Student: The target is prostate and testis expressed protein 1 from Manis, possibly just one domain of it: MTEIVQCRMCHLQFPGEECSRGRGICAAAKEEACTTGRIFKNDGTPWLTFMGCLKNCANVNRIKWSAYLVDFRCCRGSDLCNEDL
The starting binder is a 93-residue minibinder: NRYRRLEINIIKYLFLSFYRASAREYGVDPEAAERDFERIRRYLEALEDDVERNARAIIRDLERLLEEYDGPEYAEFRRYVRVLIPLLEALLN

The two are predicted to dock like this:
């Protein structure tokens, strides 16, 4: 594991759309990880995806947040590992 | 709620990513964006201290932004602001 890993950055992506704003790369320091977060509506349909570098990233699977479900994935294994999560 | 800190951090991350990507990407005046950014950032930083008060203050500010930037040139800005309001409301529930 390197001290710095490059991660896909996407400010916010809506379902079925490309990331048209905030698309880029961020550098995750050793306390950070590449992340992909997804928020689903209560019925399981996708609503939001975001990608970037996050300090204290933790994996969570479909936790309930009011009327939403949250999926959060973290990785450091290779550059851009979060792009296809 | 053992996930409350995660929920707050998601909101902080989304706001900071949006406003740091800047008014230029969304067509908002940079000086106005900086003033709004600093005010909302202070509420976000205090969010864990008093979720109800600070979340409601942020929602009020975001609703004001939607009314201020109501022209068609700001449609994409409003689309992203409208993401944050339901998440803050979810935090209150």
Where do the two meet?

Tutor: Everything here, poses and outcomes alike, is computed; no assay stands behind it. In the model, the binder's helices 1 and 4 lie across the target. Much of the target's surface there is greasy and aromatic: Ile39, Trp47, Leu48, Phe50, Trp65 and Tyr68, mostly on strands. Nearer one edge are Leu12, Phe14 and more polar residues, His11, Glu17 and Arg21. On the binder, Ile11, Tyr13 and Leu14 of helix 1 and Val83, Leu87 and Ala90 of helix 4 face the greasy part, while Ser17, Glu25 and Arg79 meet the polar edge.

Student: The first variant makes two swaps in helix 1: methionine in place of Asn9, which has no steady target contact, and asparagine in place of Ser17, which touches the target's His11. What happens?

Tutor: The modelled interface improves, and both swaps carry forward. Met9 now rests on the target's Leu54 and Phe72, while Asn17 keeps touching His11 and adds hydrogen bonds with it, one from its own backbone and one from its side chain to His11's backbone. A likely reason is that a greasy side chain suits greasy neighbors and an amide suits a polar one. The swaps come together, so their shares can't be separated.

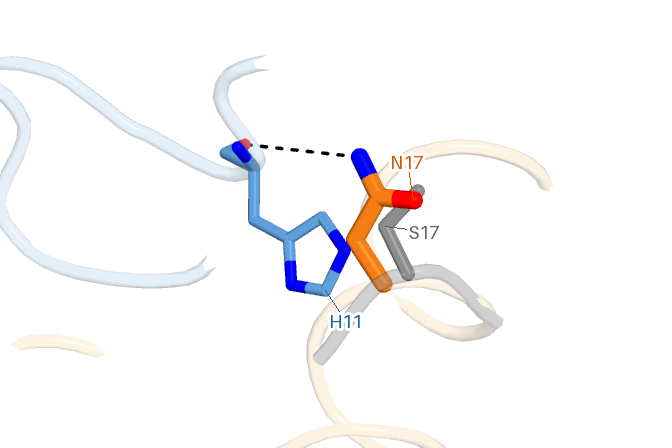
Asparagine in place of Ser17, with the target's His11; the old side chain is gray, the new one orange and the target's residues blue. In every panel, a dashed line is a polar contact in that particular model; the text goes by what most predictions agree on, which may be fewer bonds.

Student: Next is asparagine in place of Leu87. That leucine, in helix 4, sits among the target's Ile39, Trp47, Trp65 and Tyr68. Can a polar side chain live there?

Tutor: It is predicted to bind far more weakly, so Leu87 stays. The model no longer settles on a reliable arrangement of the two proteins, which leaves no new contacts to read. Probably the polar amide is a poor match for a pocket that is mostly greasy and aromatic.

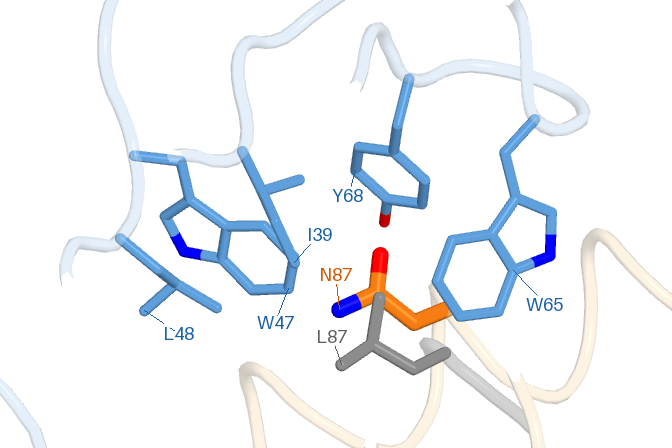
Asparagine in place of Leu87, laid onto the earlier design's pose, with the target's Ile39, Trp47, Leu48, Trp65 and Tyr68.

Student: What about glutamate in place of Arg79? The arginine lies against the target's Phe14 and forms a salt bridge with its Glu17.

Tutor: The modelled interface deteriorates badly, and the incumbent is unchanged. Glu79 still touches Phe14, but the salt bridge is gone. The swap puts a negative charge near the negative Glu17, and that repulsion may explain much of the loss. Tyr13 picks up a hydrogen bond to the backbone of the target's Met51, which evidently doesn't compensate.

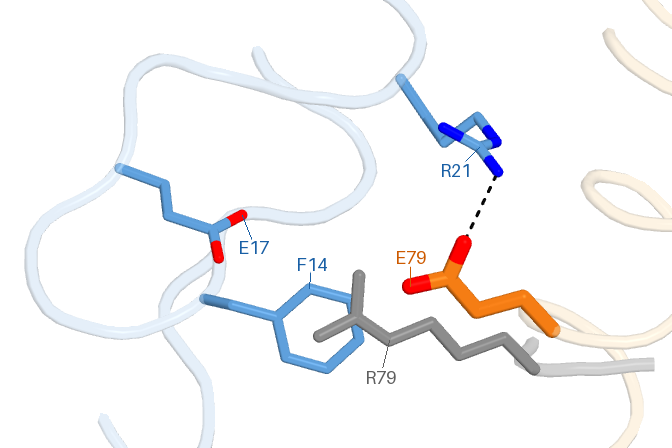
Glutamate in place of Arg79, with the target's Phe14, Glu17 and Arg21.

Student: The following variant has glutamate in place of Arg79 again, now with glycine in place of Ala90, a small helix 4 residue touching the target's Trp65 and Tyr68. How does the pair do?

Tutor: Far worse than the incumbent, with the complex no longer modelled reliably. The Arg79 swap is enough for a large predicted loss by itself, and the same charge clash probably applies. What glycine adds can't be told from this pair.

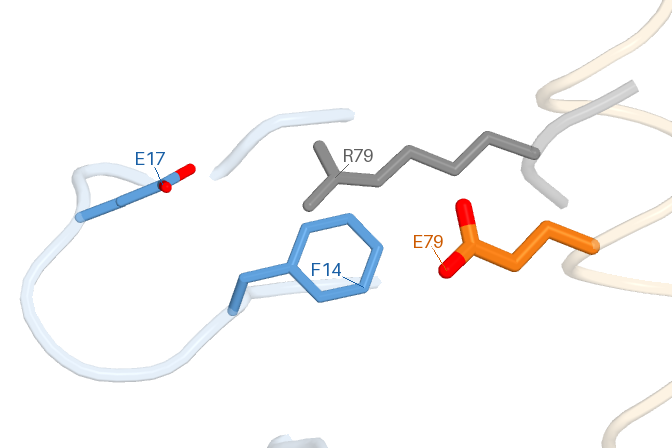
Glutamate in place of Arg79, from the variant that also has glycine in place of Ala90, with the target's Phe14 and Glu17.

Student: Back on helix 1, Ile11 lies against the target's Trp65. Does tyrosine in place of Ile11 give a useful aromatic pairing?

Tutor: No, it is predicted to bind much more weakly, and Ile11 is kept. The model has no dependable pose for this variant, so any tyrosine contact is unknown. Perhaps the larger ring simply lacks room where isoleucine fits.

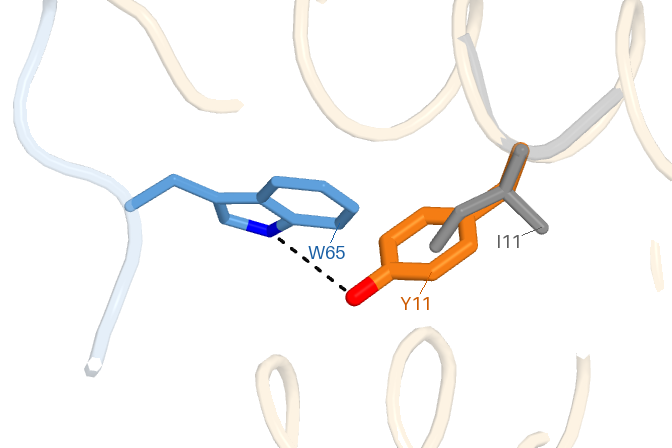
Tyrosine in place of Ile11, with the target's Trp65.

Student: Leu87 comes up again, this time with tyrosine in place of Leu87. Unlike asparagine, it brings an aromatic ring to an aromatic pocket.

Tutor: The modelled interface still collapses, and the leucine remains. Again there is no trustworthy pose. Tyrosine is bulkier than leucine and carries a polar hydroxyl, so size, polarity or both may be at fault. Together the two swaps suggest that this pocket wants a side chain both greasy and of moderate size.

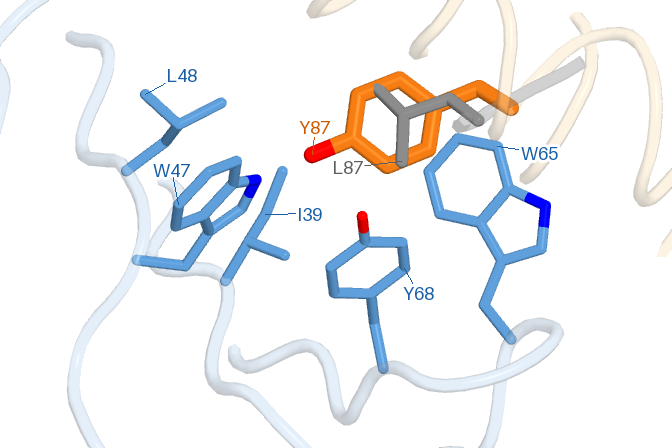
Tyrosine in place of Leu87, with the target's Ile39, Trp47, Leu48, Trp65 and Tyr68.

Student: Now proline in place of Ala90, at the spot that touches Trp65 and Tyr68. It's still a fairly small residue. Is it tolerated?

Tutor: It isn't: predicted binding is far weaker, and the incumbent keeps Ala90. The model loses confidence in the whole arrangement. Proline generally disturbs helices, and Ala90 belongs to one, so the damage may be to the binder's shape rather than to a single contact.

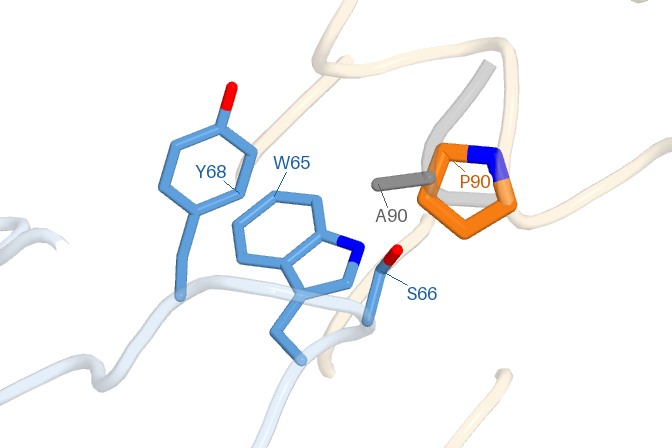
Proline in place of Ala90, with the target's Trp65, Ser66 and Tyr68.

Student: Val83, also in helix 4, nestles against the target's Leu12, Phe14 and Leu48. What does tyrosine in place of Val83 do?

Tutor: It makes the modelled interface much worse, so valine stays. No reliable pose comes out. The likeliest reading is size: a tyrosine is far larger than the valine that this spot accommodates.

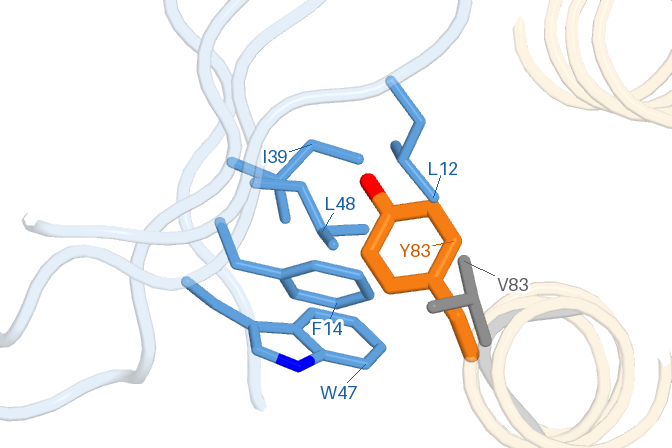
Tyrosine in place of Val83, laid onto the earlier design's pose, with the target's Leu12, Phe14, Ile39, Trp47 and Leu48.

Student: The next swap is a small one, serine in place of Ala21. The alanine is in helix 1 and only grazes the target's His11.

Tutor: This variant is predicted to bind more tightly and becomes the incumbent, adding Ser21 to Met9 and Asn17. Ser21 hydrogen-bonds to His11, and its backbone bonds to the target's Arg21, which it also touches. A small polar side chain plausibly suits this polar edge. Elsewhere, the binder's Glu25 trades a backbone hydrogen bond for a salt bridge with Arg21, Glu76 loses its own salt bridge there, and Tyr13 gains a hydrogen bond to the backbone of the target's Cys53.

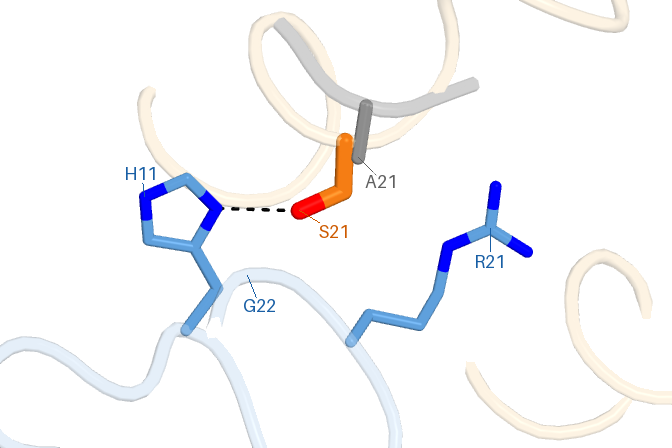
Serine in place of Ala21, with the target's His11, Arg21 and Gly22.

Student: Then comes aspartate in place of Asn1, at the very start of the chain, where nothing touches the target steadily. Does it matter?

Tutor: The modelled interface deteriorates, so Asn1 stays. Asp1 makes no steady contact either. Some contacts shift elsewhere, including the loss of Tyr13's hydrogen bond to Cys53, but nothing links them clearly to the swap. The cause remains open.

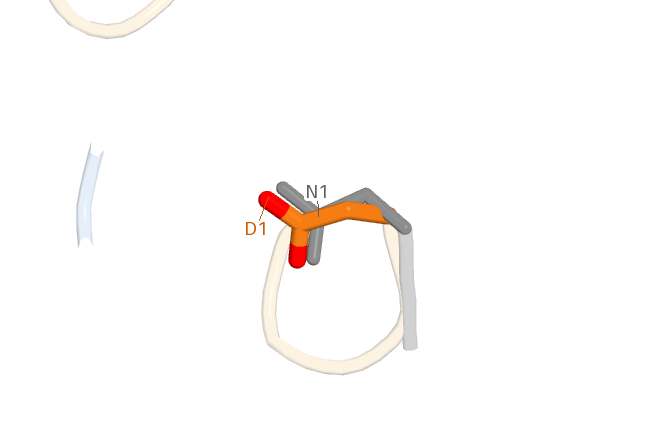
Aspartate in place of Asn1, with no target residue close enough to be drawn.

Student: Tyr80 of helix 4 rests on the target's Leu12. How does histidine in place of Tyr80 compare?

Tutor: It is predicted to bind more weakly, and the tyrosine is retained. His80 still reaches Leu12, but Ser21's backbone hydrogen bond to Arg21 disappears. Histidine's smaller, more polar ring may cover the greasy leucine less well.

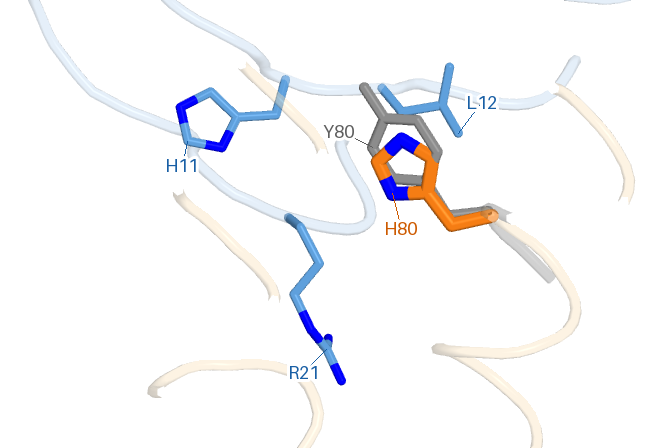
Histidine in place of Tyr80, with the target's His11, Leu12 and Arg21.

Student: Leu91, near the end of helix 4, only brushes the target's Trp65. What follows from glutamate in place of Leu91?

Tutor: Predicted binding weakens greatly, and Leu91 is kept, even though Glu91 gains contact and a hydrogen bond with Trp65. Hydrogen bonds from Tyr13 and Asn17 to the target's backbone vanish, as does Arg20's contact with His11. Why a swap at residue 91 should cost those isn't evident from the contacts. It does show that a new hydrogen bond needn't mean a better interface.

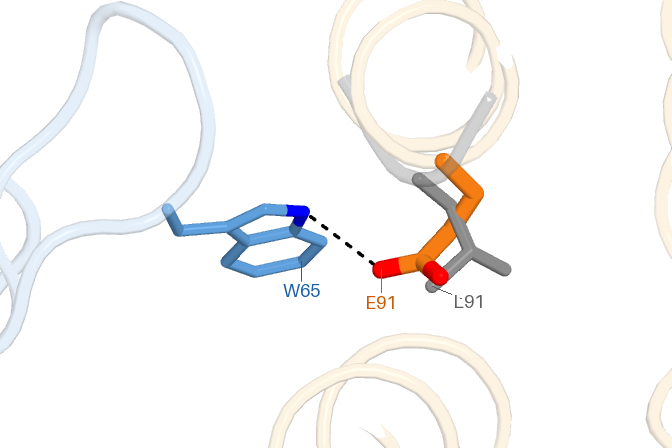
Glutamate in place of Leu91, with the target's Trp65.

Student: Ala90 returns, with tyrosine in place of Ala90. Could a large ring gain more from Trp65 and Tyr68?

Tutor: The prediction says no, by a wide margin; alanine stays. The pose becomes unreliable once more. Here the problem is probably bulk, since alanine is tiny and tyrosine is not.

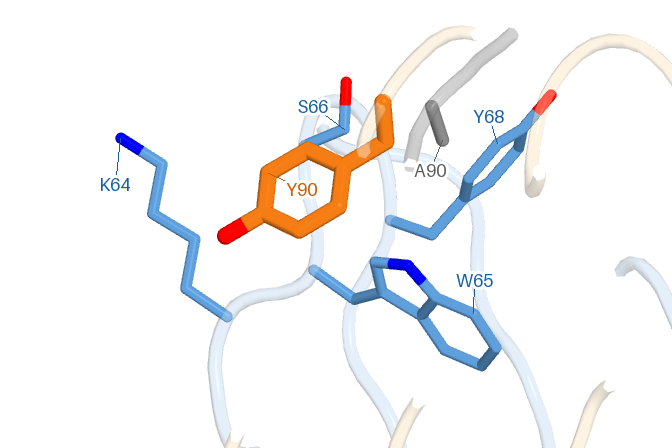
Tyrosine in place of Ala90, with the target's Lys64, Trp65, Ser66 and Tyr68.

Student: Arg20, on helix 1, lies against the target's His11. What about glutamate in place of Arg20?

Tutor: The modelled interface deteriorates, and Arg20 remains. Glu20 hardly meets His11, perhaps because it is shorter than arginine. Leu6 also loses its contact with the target's Ile63, a change the swap doesn't obviously explain.

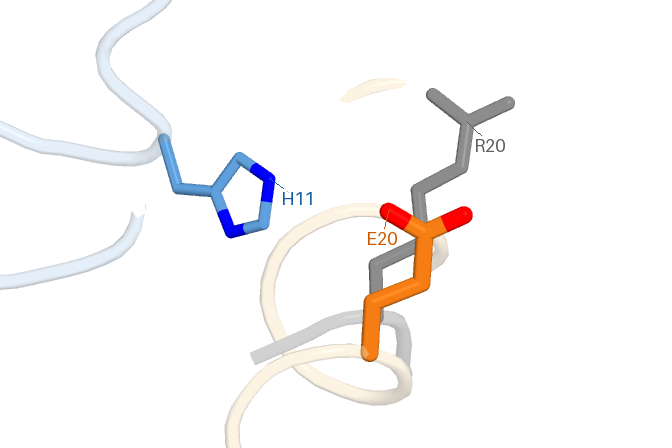
Glutamate in place of Arg20, with the target's His11.

Student: Another pair: lysine in place of Glu7, which touches Trp65 from helix 1, together with histidine in place of Tyr80. Does the company change histidine's result?

Tutor: The pair is still predicted to bind more weakly than the incumbent, so neither swap is adopted. Lys7 keeps the Trp65 contact, and His80 keeps Leu12 while gaining a hydrogen bond to the target's Ser20. Tyr13's bond to Cys53 and Leu6's contact with Ile63 are lost. Histidine is unfavorable alone, which may account for the result; lysine's own effect is unknown.

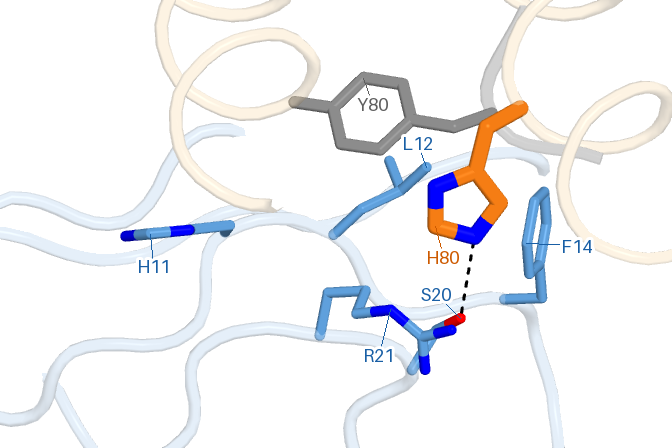
Histidine in place of Tyr80, from the variant that also has lysine in place of Glu7, with the target's His11, Leu12, Phe14, Ser20 and Arg21.

Student: And methionine in place of Tyr13? The tyrosine touches the target's Phe50 and Leu54 and hydrogen-bonds to the backbone of Cys53.

Tutor: It weakens predicted binding, and Tyr13 holds its place. Met13 keeps Phe50 and reaches Phe72, but loses Leu54 and the hydrogen bond. Methionine has no hydroxyl to replace tyrosine's, which is a reasonable explanation for the loss.

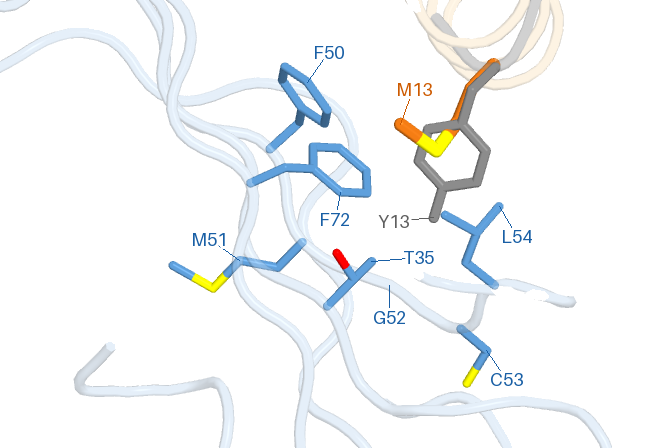
Methionine in place of Tyr13, with the target's Thr35, Phe50, Met51, Gly52, Cys53, Leu54 and Phe72.

Student: So which design stands at the end?

Tutor: The one with Met9, Asn17 and Ser21. It is predicted to bind more tightly than the start, and its modelled interface is confident.
The best design: NRYRRLEIMIIKYLFLNFYRSSAREYGVDPEAAERDFERIRRYLEALEDDVERNARAIIRDLERLLEEYDGPEYAEFRRYVRVLIPLLEALLN

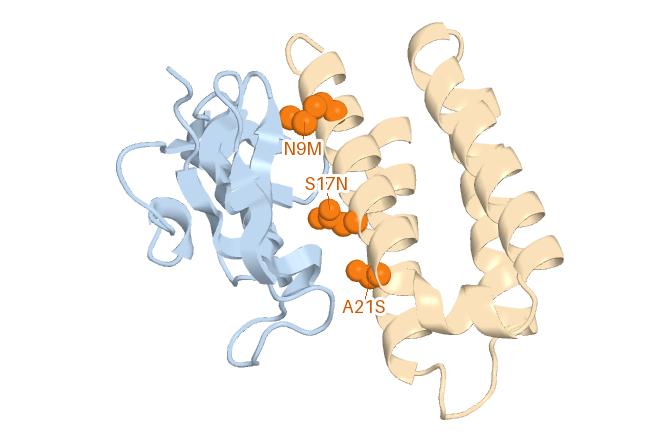
The whole final complex, with the target pale blue, the binder pale orange and the side chains that differ from the start shown as orange spheres.

Student: What does this target want from a binder?

Tutor: The predictions favor a snug, greasy core with a polar rim. In the core, they favor leucine at 87, valine at 83, isoleucine at 11 and alanine at 90. Tyrosine is strongly disfavored at all four, so extra aromatic bulk is best avoided there, as are asparagine at 87 and proline at 90. Tyrosine does suit 13, where it can both touch greasy residues and hydrogen-bond, and 80, where histidine does worse.

Around the polar edge, the predictions favor a positive charge at 79, facing the target's Glu17, and arginine over glutamate at 20. Serine at 21 helps beside His11 and Arg21. Methionine at 9 and asparagine at 17 look favorable together, though their separate worth is unknown. Leucine at 91 is also worth keeping, even though its contacts don't show why, and so is Asn1, on equally unexplained grounds.